This site poses a problem of mixed chemistry: a small patch of exposed methionine and leucine lies among charged side chains, and a binder has to cover the greasy part while accommodating the charges around it. The target is a thioredoxin domain-containing protein from a Candidatus Aminicenantes bacterium, and the binder is a 92-residue helical minibinder. All structures here, and all verdicts on whether binding rises, falls or holds, come from computation rather than measurement.

Target sequence: MDERKTLKTICFHCGATNRFPAEAVAKGKRILCGRCHNALPEPGAVLDLSPERVYILVKNGGVPILFEFYSNECPHCLRMKPILERLARRRAGEIMVARVNVDQYPELASGYGINSVPTFIIVNRGTEIDRFSGSKEEMEFSLWVASRT

Starting binder: MIRKYEKKIRRQVKKLLKRIDRLLRRIEALGSPSTDYLHVEAKMFKEYLKQVKKNVKKYSEKEARYKIRIAKGAAKALTASFRKIAKAEAEN

A model of the two together, with the target as the first chain:
Amino acid sequence: MDERKTLKTICFHCGATNRFPAEAVAKGKRILCGRCHNALPEPGAVLDLSPERVYILVKNGGVPILFEFYSNECPHCLRMKPILERLARRRAGEIMVARVNVDQYPELASGYGINSVPTFIIVNRGTEIDRFSGSKEEMEFSLWVASRT
Amino acid sequence: MIRKYEKKIRRQVKKLLKRIDRLLRRIEALGSPSTDYLHVEAKMFKEYLKQVKKNVKKYSEKEARYKIRIAKGAAKALTASFRKIAKAEAEN
């Protein structure tokens, strides 16, 4: 990761957008939100979210967000997981990548009109830009995300 | 006999391949670590275009239009990202 690069993320506790140098992450420092002082999400991680955290990320709108709605017993979700993880690492500090377990949060899934898993949704500036259900090859998935973020 | 939309798709892919080759040259010339992810995505984009060209006869017209829509969006996004990074490097 380029140590001079500035990364962006959204605090899960207060919703503030935070900017910090990649150097701070590379040094293994715990990065705290400048507004509320809680720990920030790890850049490049695929984040499993509760409904409250989904709301916080969408409402903020300052960082493009890729959501996967998934279930525990989902072969296509398992196939897509390593693809999603590689994308998240590659786009660390550029986008946030999150997952929502539909078995755990069926009401949230229903509110987003999730009829099958996996379903991927891109939100940018608080607005849903595009979605699709099922799996894609890594090249097409990555380009779909790039074209929307 | 080659269908009309196949000829159109091949032409669009050829234009997009020229665009991505120019972008790759600009990325390599800048040589900034800040563009490493962009280099990876540009190479994936080039490979995607080659796959579309290779498989055009297998696509329905609807599938072909979708793949080109994705490719055009990616070309715009990658170019915009490069310009942003290049501007930031020039200011430092």

The binder faces the site mainly with its second and third helices. Each trial mutates the parent, meaning the best binder so far.

## Trial 1: V40I+Y66F+I70M+A74S

In helix 2, V40 rests against target R90. In helix 3, Y66 grazes target K136, E140 and W144, I70 lies on target L143 and W144, and A74 also meets L143. Once V40I+Y66F+I70M+A74S is made, the binder is predicted to grip far more loosely than the parent. No reliable placement emerges. Disturbing two contacts with L143 may be costly, but the four mutations cannot be separated.

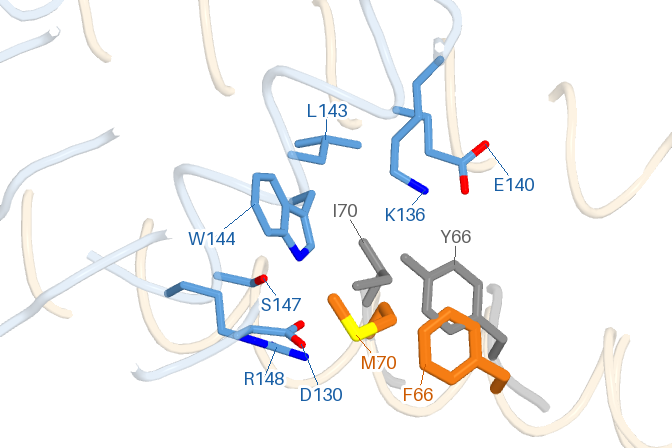
I70M and Y66F are overlaid on the parent's pose near target K136, L143 and W144, with old side chains gray, new ones orange and target residues blue. These views use one predicted model apiece and draw its polar contacts as dashes; the discussion ignores those that don't recur across predictions.

## Trial 2: Y48W

Y48, in helix 2, leans on target E140 and L143. The binder with Y48W is predicted to underperform the parent by a wide margin. Its position on the target becomes uncertain, perhaps because tryptophan's double ring is too bulky for the space that tyrosine fills.

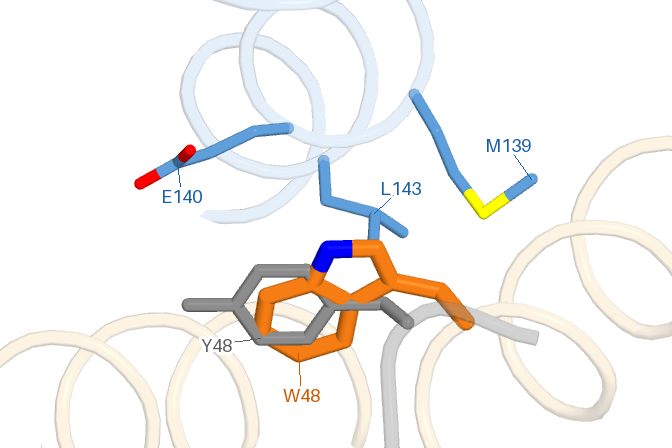
Y48W is shown with target M139, E140 and L143.

## Trial 3: M44D+F45L+Y48K+Q51E

These four positions line helix 2. M44 covers target E138 and M139, F45 meets target L143, Y48 touches target E140 and L143, and Q51 brushes M139. With M44D+F45L+Y48K+Q51E installed, the binder is expected to prove greatly inferior. It has no dependable docking arrangement. Putting charges over a hydrophobic patch is a plausible cause, since charged groups resist losing their water, though no single mutation can be blamed.

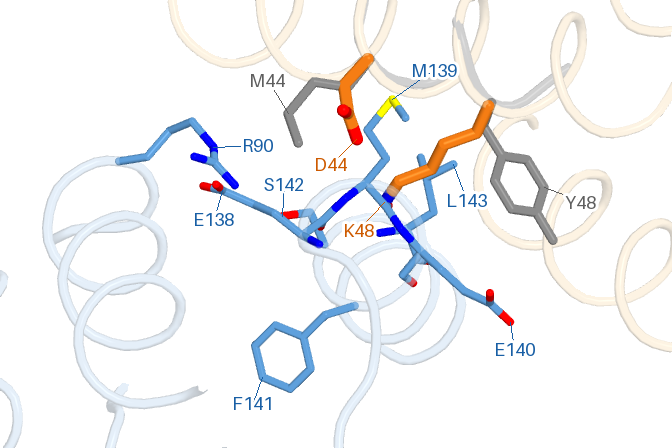
M44D and Y48K are overlaid on the parent's pose near target E138, M139, E140 and L143.

## Trial 4: K4S+S34A+V40E+Y48F

Binder K4, in helix 1, has no lasting contact, while loop residue S34 hydrogen-bonds to target D2. V40 sits against target R90, and Y48 against target E140 and L143. When it comes to K4S+S34A+V40E+Y48F, predicted binding gets better, and this variant becomes the parent.

Binder S4 stays out of contact, and A34 gives up the D2 bonds and only skims target K5. E40 still lies against R90, while F48 adds target M139 to its neighbors. Phenylalanine may suit the greasy patch better than tyrosine, and glutamate may complement the arginine's charge, but the credit belongs to the set.

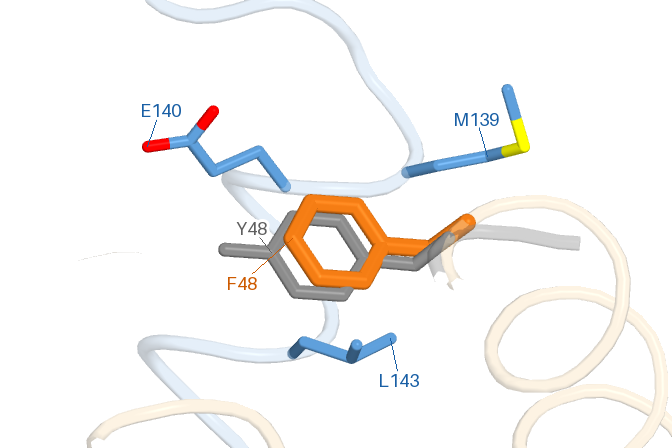
Y48F is shown with target M139, E140 and L143.

## Trial 5: R69K

R69, in helix 3, sits near the like charge of target R148. R69K yields a binder predicted to be about equivalent to the parent, and is not kept. Lysine remains close to R148 and is also positive, so any repulsion presumably persists.

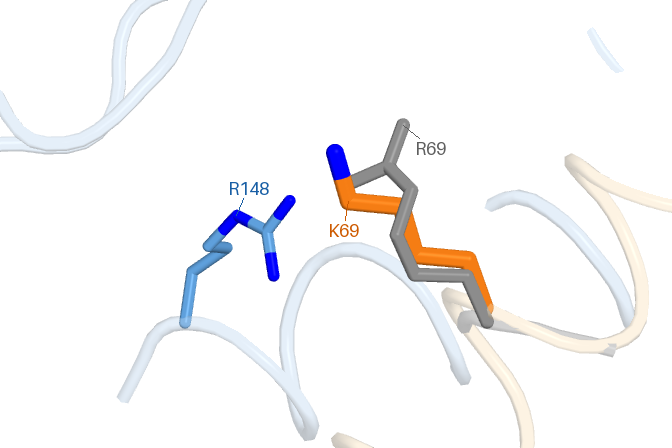
R69K is shown with target R148.

## Trial 6: F48W

F48 nestles against target M139, E140 and L143. By the prediction, F48W is a large loss for binding. The complex cannot be modelled with confidence. Tryptophan now fares badly in two backgrounds, which suggests room for only a single ring.

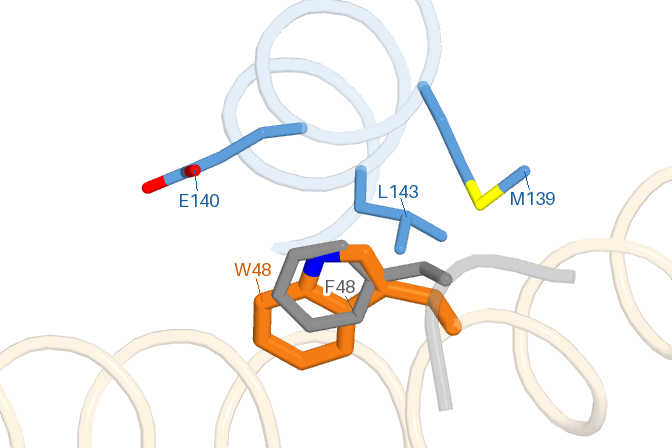
F48W is shown with target M139, E140 and L143.

## Trial 7: A34I

A34, in the loop before helix 2, lightly touches target K5. Once A34I is made, the binder is expected to hold the target more loosely than the parent does. Isoleucine presses against target R4 and K5, but elsewhere binder Y66 loses the hydrogen bond to target K136 that it makes in the parent. The branched side chain may nudge the whole binder, so extra local contact need not help.

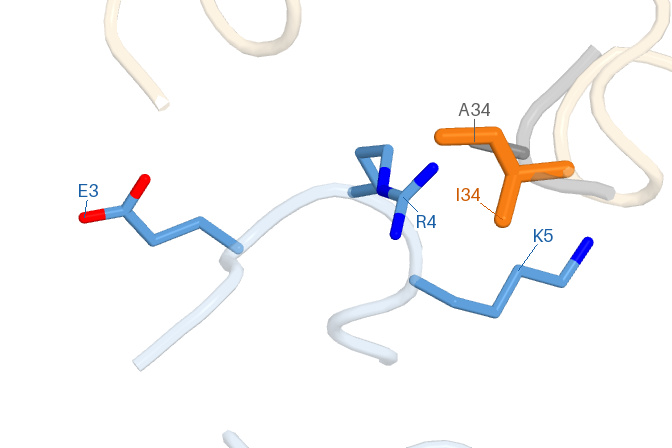
A34I is shown with target E3, R4 and K5.

## Trial 8: E41D+Y66E+R69E+N92Q

E41, in helix 2, forms a salt bridge with target R90. Y66 hydrogen-bonds to target K136, R69 lies near target R148, and the terminal N92 has no regular partner. The binder with E41D+Y66E+R69E+N92Q underperforms the parent in the prediction, and its placement is unreliable. The new glutamates look complementary to K136 and R148, but the shorter aspartate may reach R90 poorly, and the tyrosine is gone. Their separate effects are unknown.

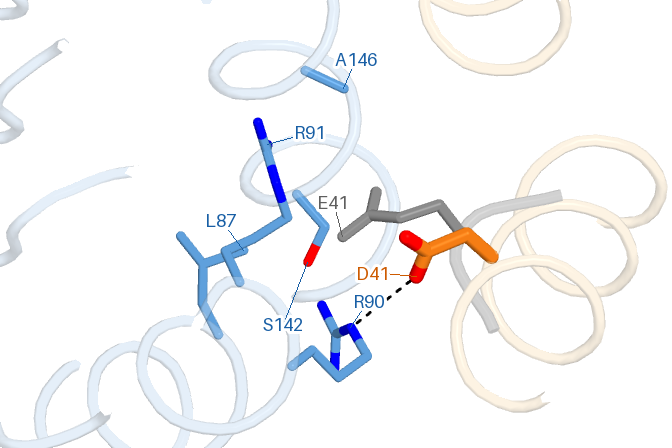
E41D is shown with target L87, R90 and R91.

## Trial 9: S32K

S32, in the loop before helix 2, makes no persistent contact with the target. With S32K installed, the binder is predicted to be inferior to the parent. No trustworthy pose results, and the contacts do not explain the loss.

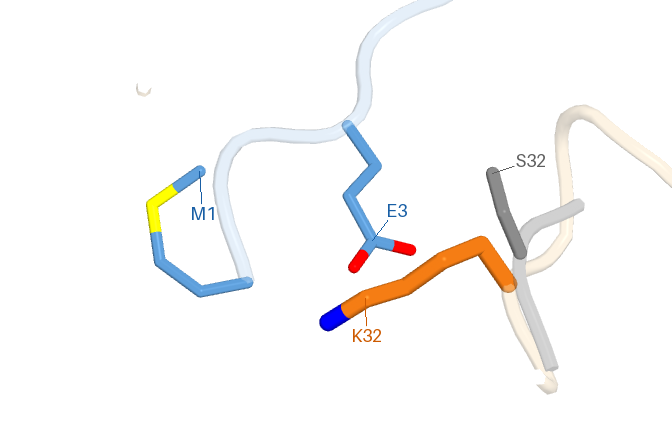
S32K is overlaid on the parent's pose near target M1 and E3.

## Trial 10: L78R

L78, in helix 3, has no consistent partner on the target. With L78R, computed binding improves, and the mutation joins the parent. Arginine reaches target A146, although it also brings its charge near target R91. The added contact from its long side chain apparently outweighs any repulsion.

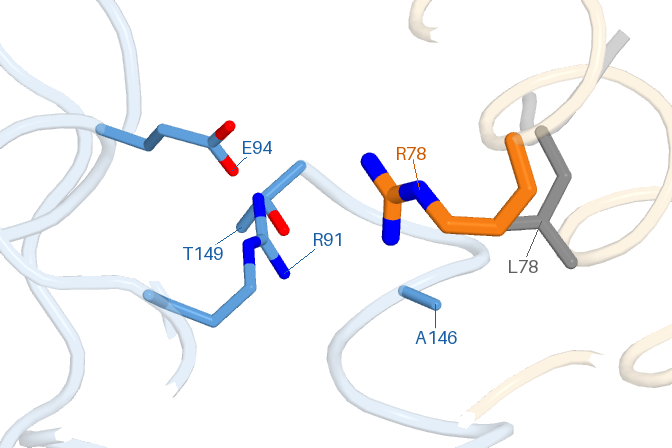
L78R is shown with target R91, E94, A146 and T149.

## Trial 11: A34L+Y37F+F48Y+A77V

A34 has no stable contact in this parent. Y37, in helix 2, lies across target R90, R91 and E94 and hydrogen-bonds to E94. F48 covers target M139, E140 and L143, and A77, in helix 3, just reaches target A146. A34L+Y37F+F48Y+A77V yields a much looser binder in the model, with no well-defined arrangement on the target. Removing the hydroxyl that bonds to E94 is one candidate cause, and added bulk at position 34 is another.

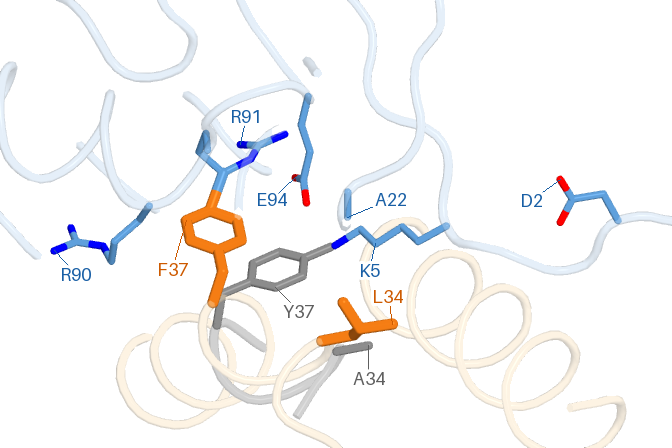
Y37F and A34L are shown with target D2, K5, R90, R91 and E94.

## Trial 12: E41K

E41 both rests on target R90 and forms a salt bridge with it. As computed, E41K is a heavy loss for binding. The binder no longer settles convincingly on the target. Reversing the charge probably turns attraction into repulsion, and this lone mutation is good evidence that the ion pair matters.

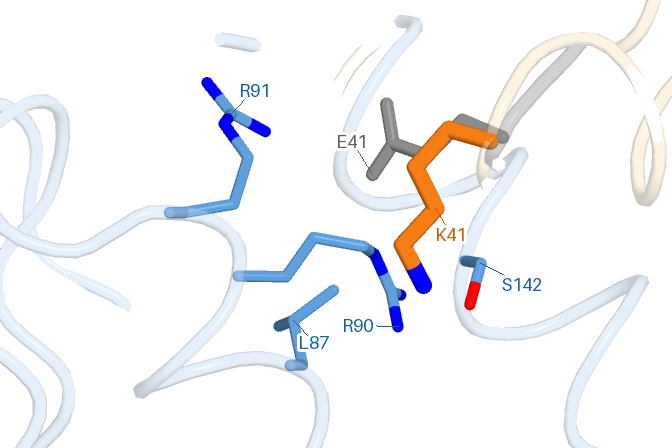
E41K is overlaid on the parent's pose near target L87, R90 and R91.

## Trial 13: Y37F+Y66N+R69Q+R78E

Y37 and Y66 hydrogen-bond to target E94 and K136, respectively. R69 is near target R148, and R78 touches target A146 close to target R91. Once Y37F+Y66N+R69Q+R78E is made, the predicted grip is far weaker than the parent's, and the docking is uncertain. Removing two like-charge pairings may not make up for changing both tyrosines. Both variants carrying Y37F fare very poorly, though neither isolates it.

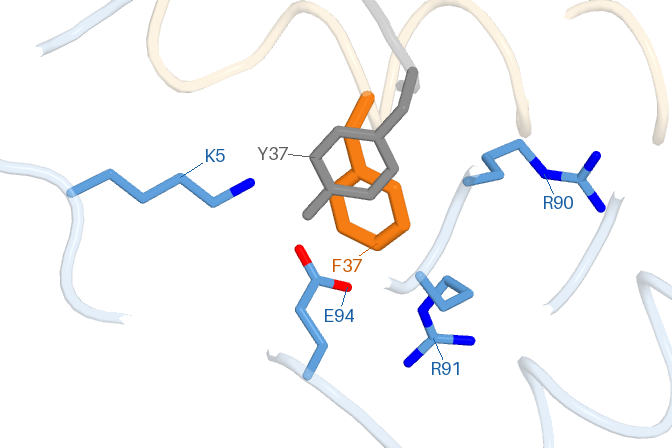
Y37F is shown with target K5, R90, R91 and E94.

## Trial 14: A77N

A77 makes only glancing contact with target A146. The binder with A77N is predicted to outbind the parent by a wide margin, and becomes the new parent. Asparagine hydrogen-bonds to the backbone of target A146 and S147 and rests against target T149. Carbonyls at the end of a helix lack their usual partners, so the amide probably helps by capping the target's last helix.

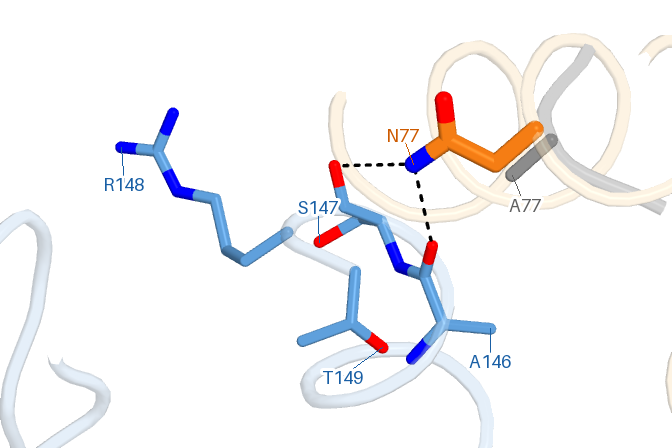
A77N is shown with target A146, S147, R148 and T149.

## Trial 15: A74R

A74, in helix 3, sits snugly against target L143 and A146. With A74R installed, the binder is expected to prove far inferior, so the parent stands. No credible pose is found. A long, charged side chain probably cannot fit where a methyl group meets a hydrophobic surface.

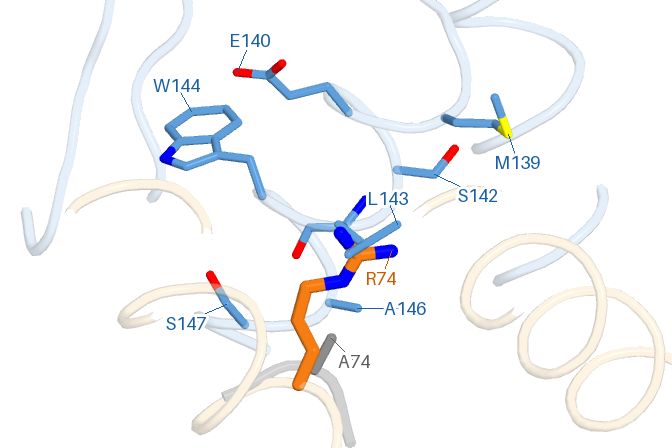
A74R is overlaid on the parent's pose near target L143, W144, A146 and S147.

## What this target wants

The best design comes from trial 14 and carries K4S+S34A+V40E+Y48F+A77N+L78R. It is predicted to bind far better than the starting binder, with a confidently modelled interface.

Final binder: MIRSYEKKIRRQVKKLLKRIDRLLRRIEALGSPATDYLHEEAKMFKEFLKQVKKNVKKYSEKEARYKIRIAKGAAKNRTASFRKIAKAEAEN

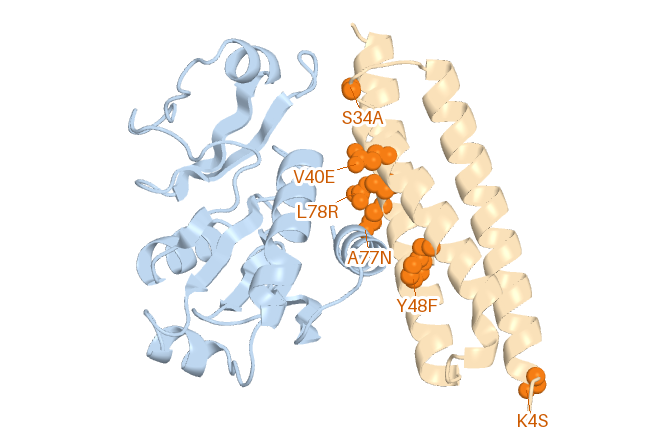
The final complex has the target in pale blue and the binder in pale orange, with side chains that differ from the start as orange spheres.

The predictions favor a closely fitted hydrophobic center, with binder M44, F45, F48, I70 and A74 covering target M139, L143 and A146. Position 48 suits a single aromatic ring, and position 74 appears to need a small side chain.

Around that center, they favor specific polar partners. The clearest cases are a glutamate at binder position 41 for target R90 and an asparagine at 77 for the backbone of target A146 and S147. Arginine at 78 also helps, and in the final model it hydrogen-bonds to the backbone of target T149. Binder Y37 and Y66 bond to target E94 and K136, and binder K67 and E89 pair with target E140 and R4, although none of these four is tested alone.

The predictions argue against tryptophan at binder position 48, arginine at 74, lysine at 41 or 32, isoleucine at 34 and, less certainly, new charges over the hydrophobic patch.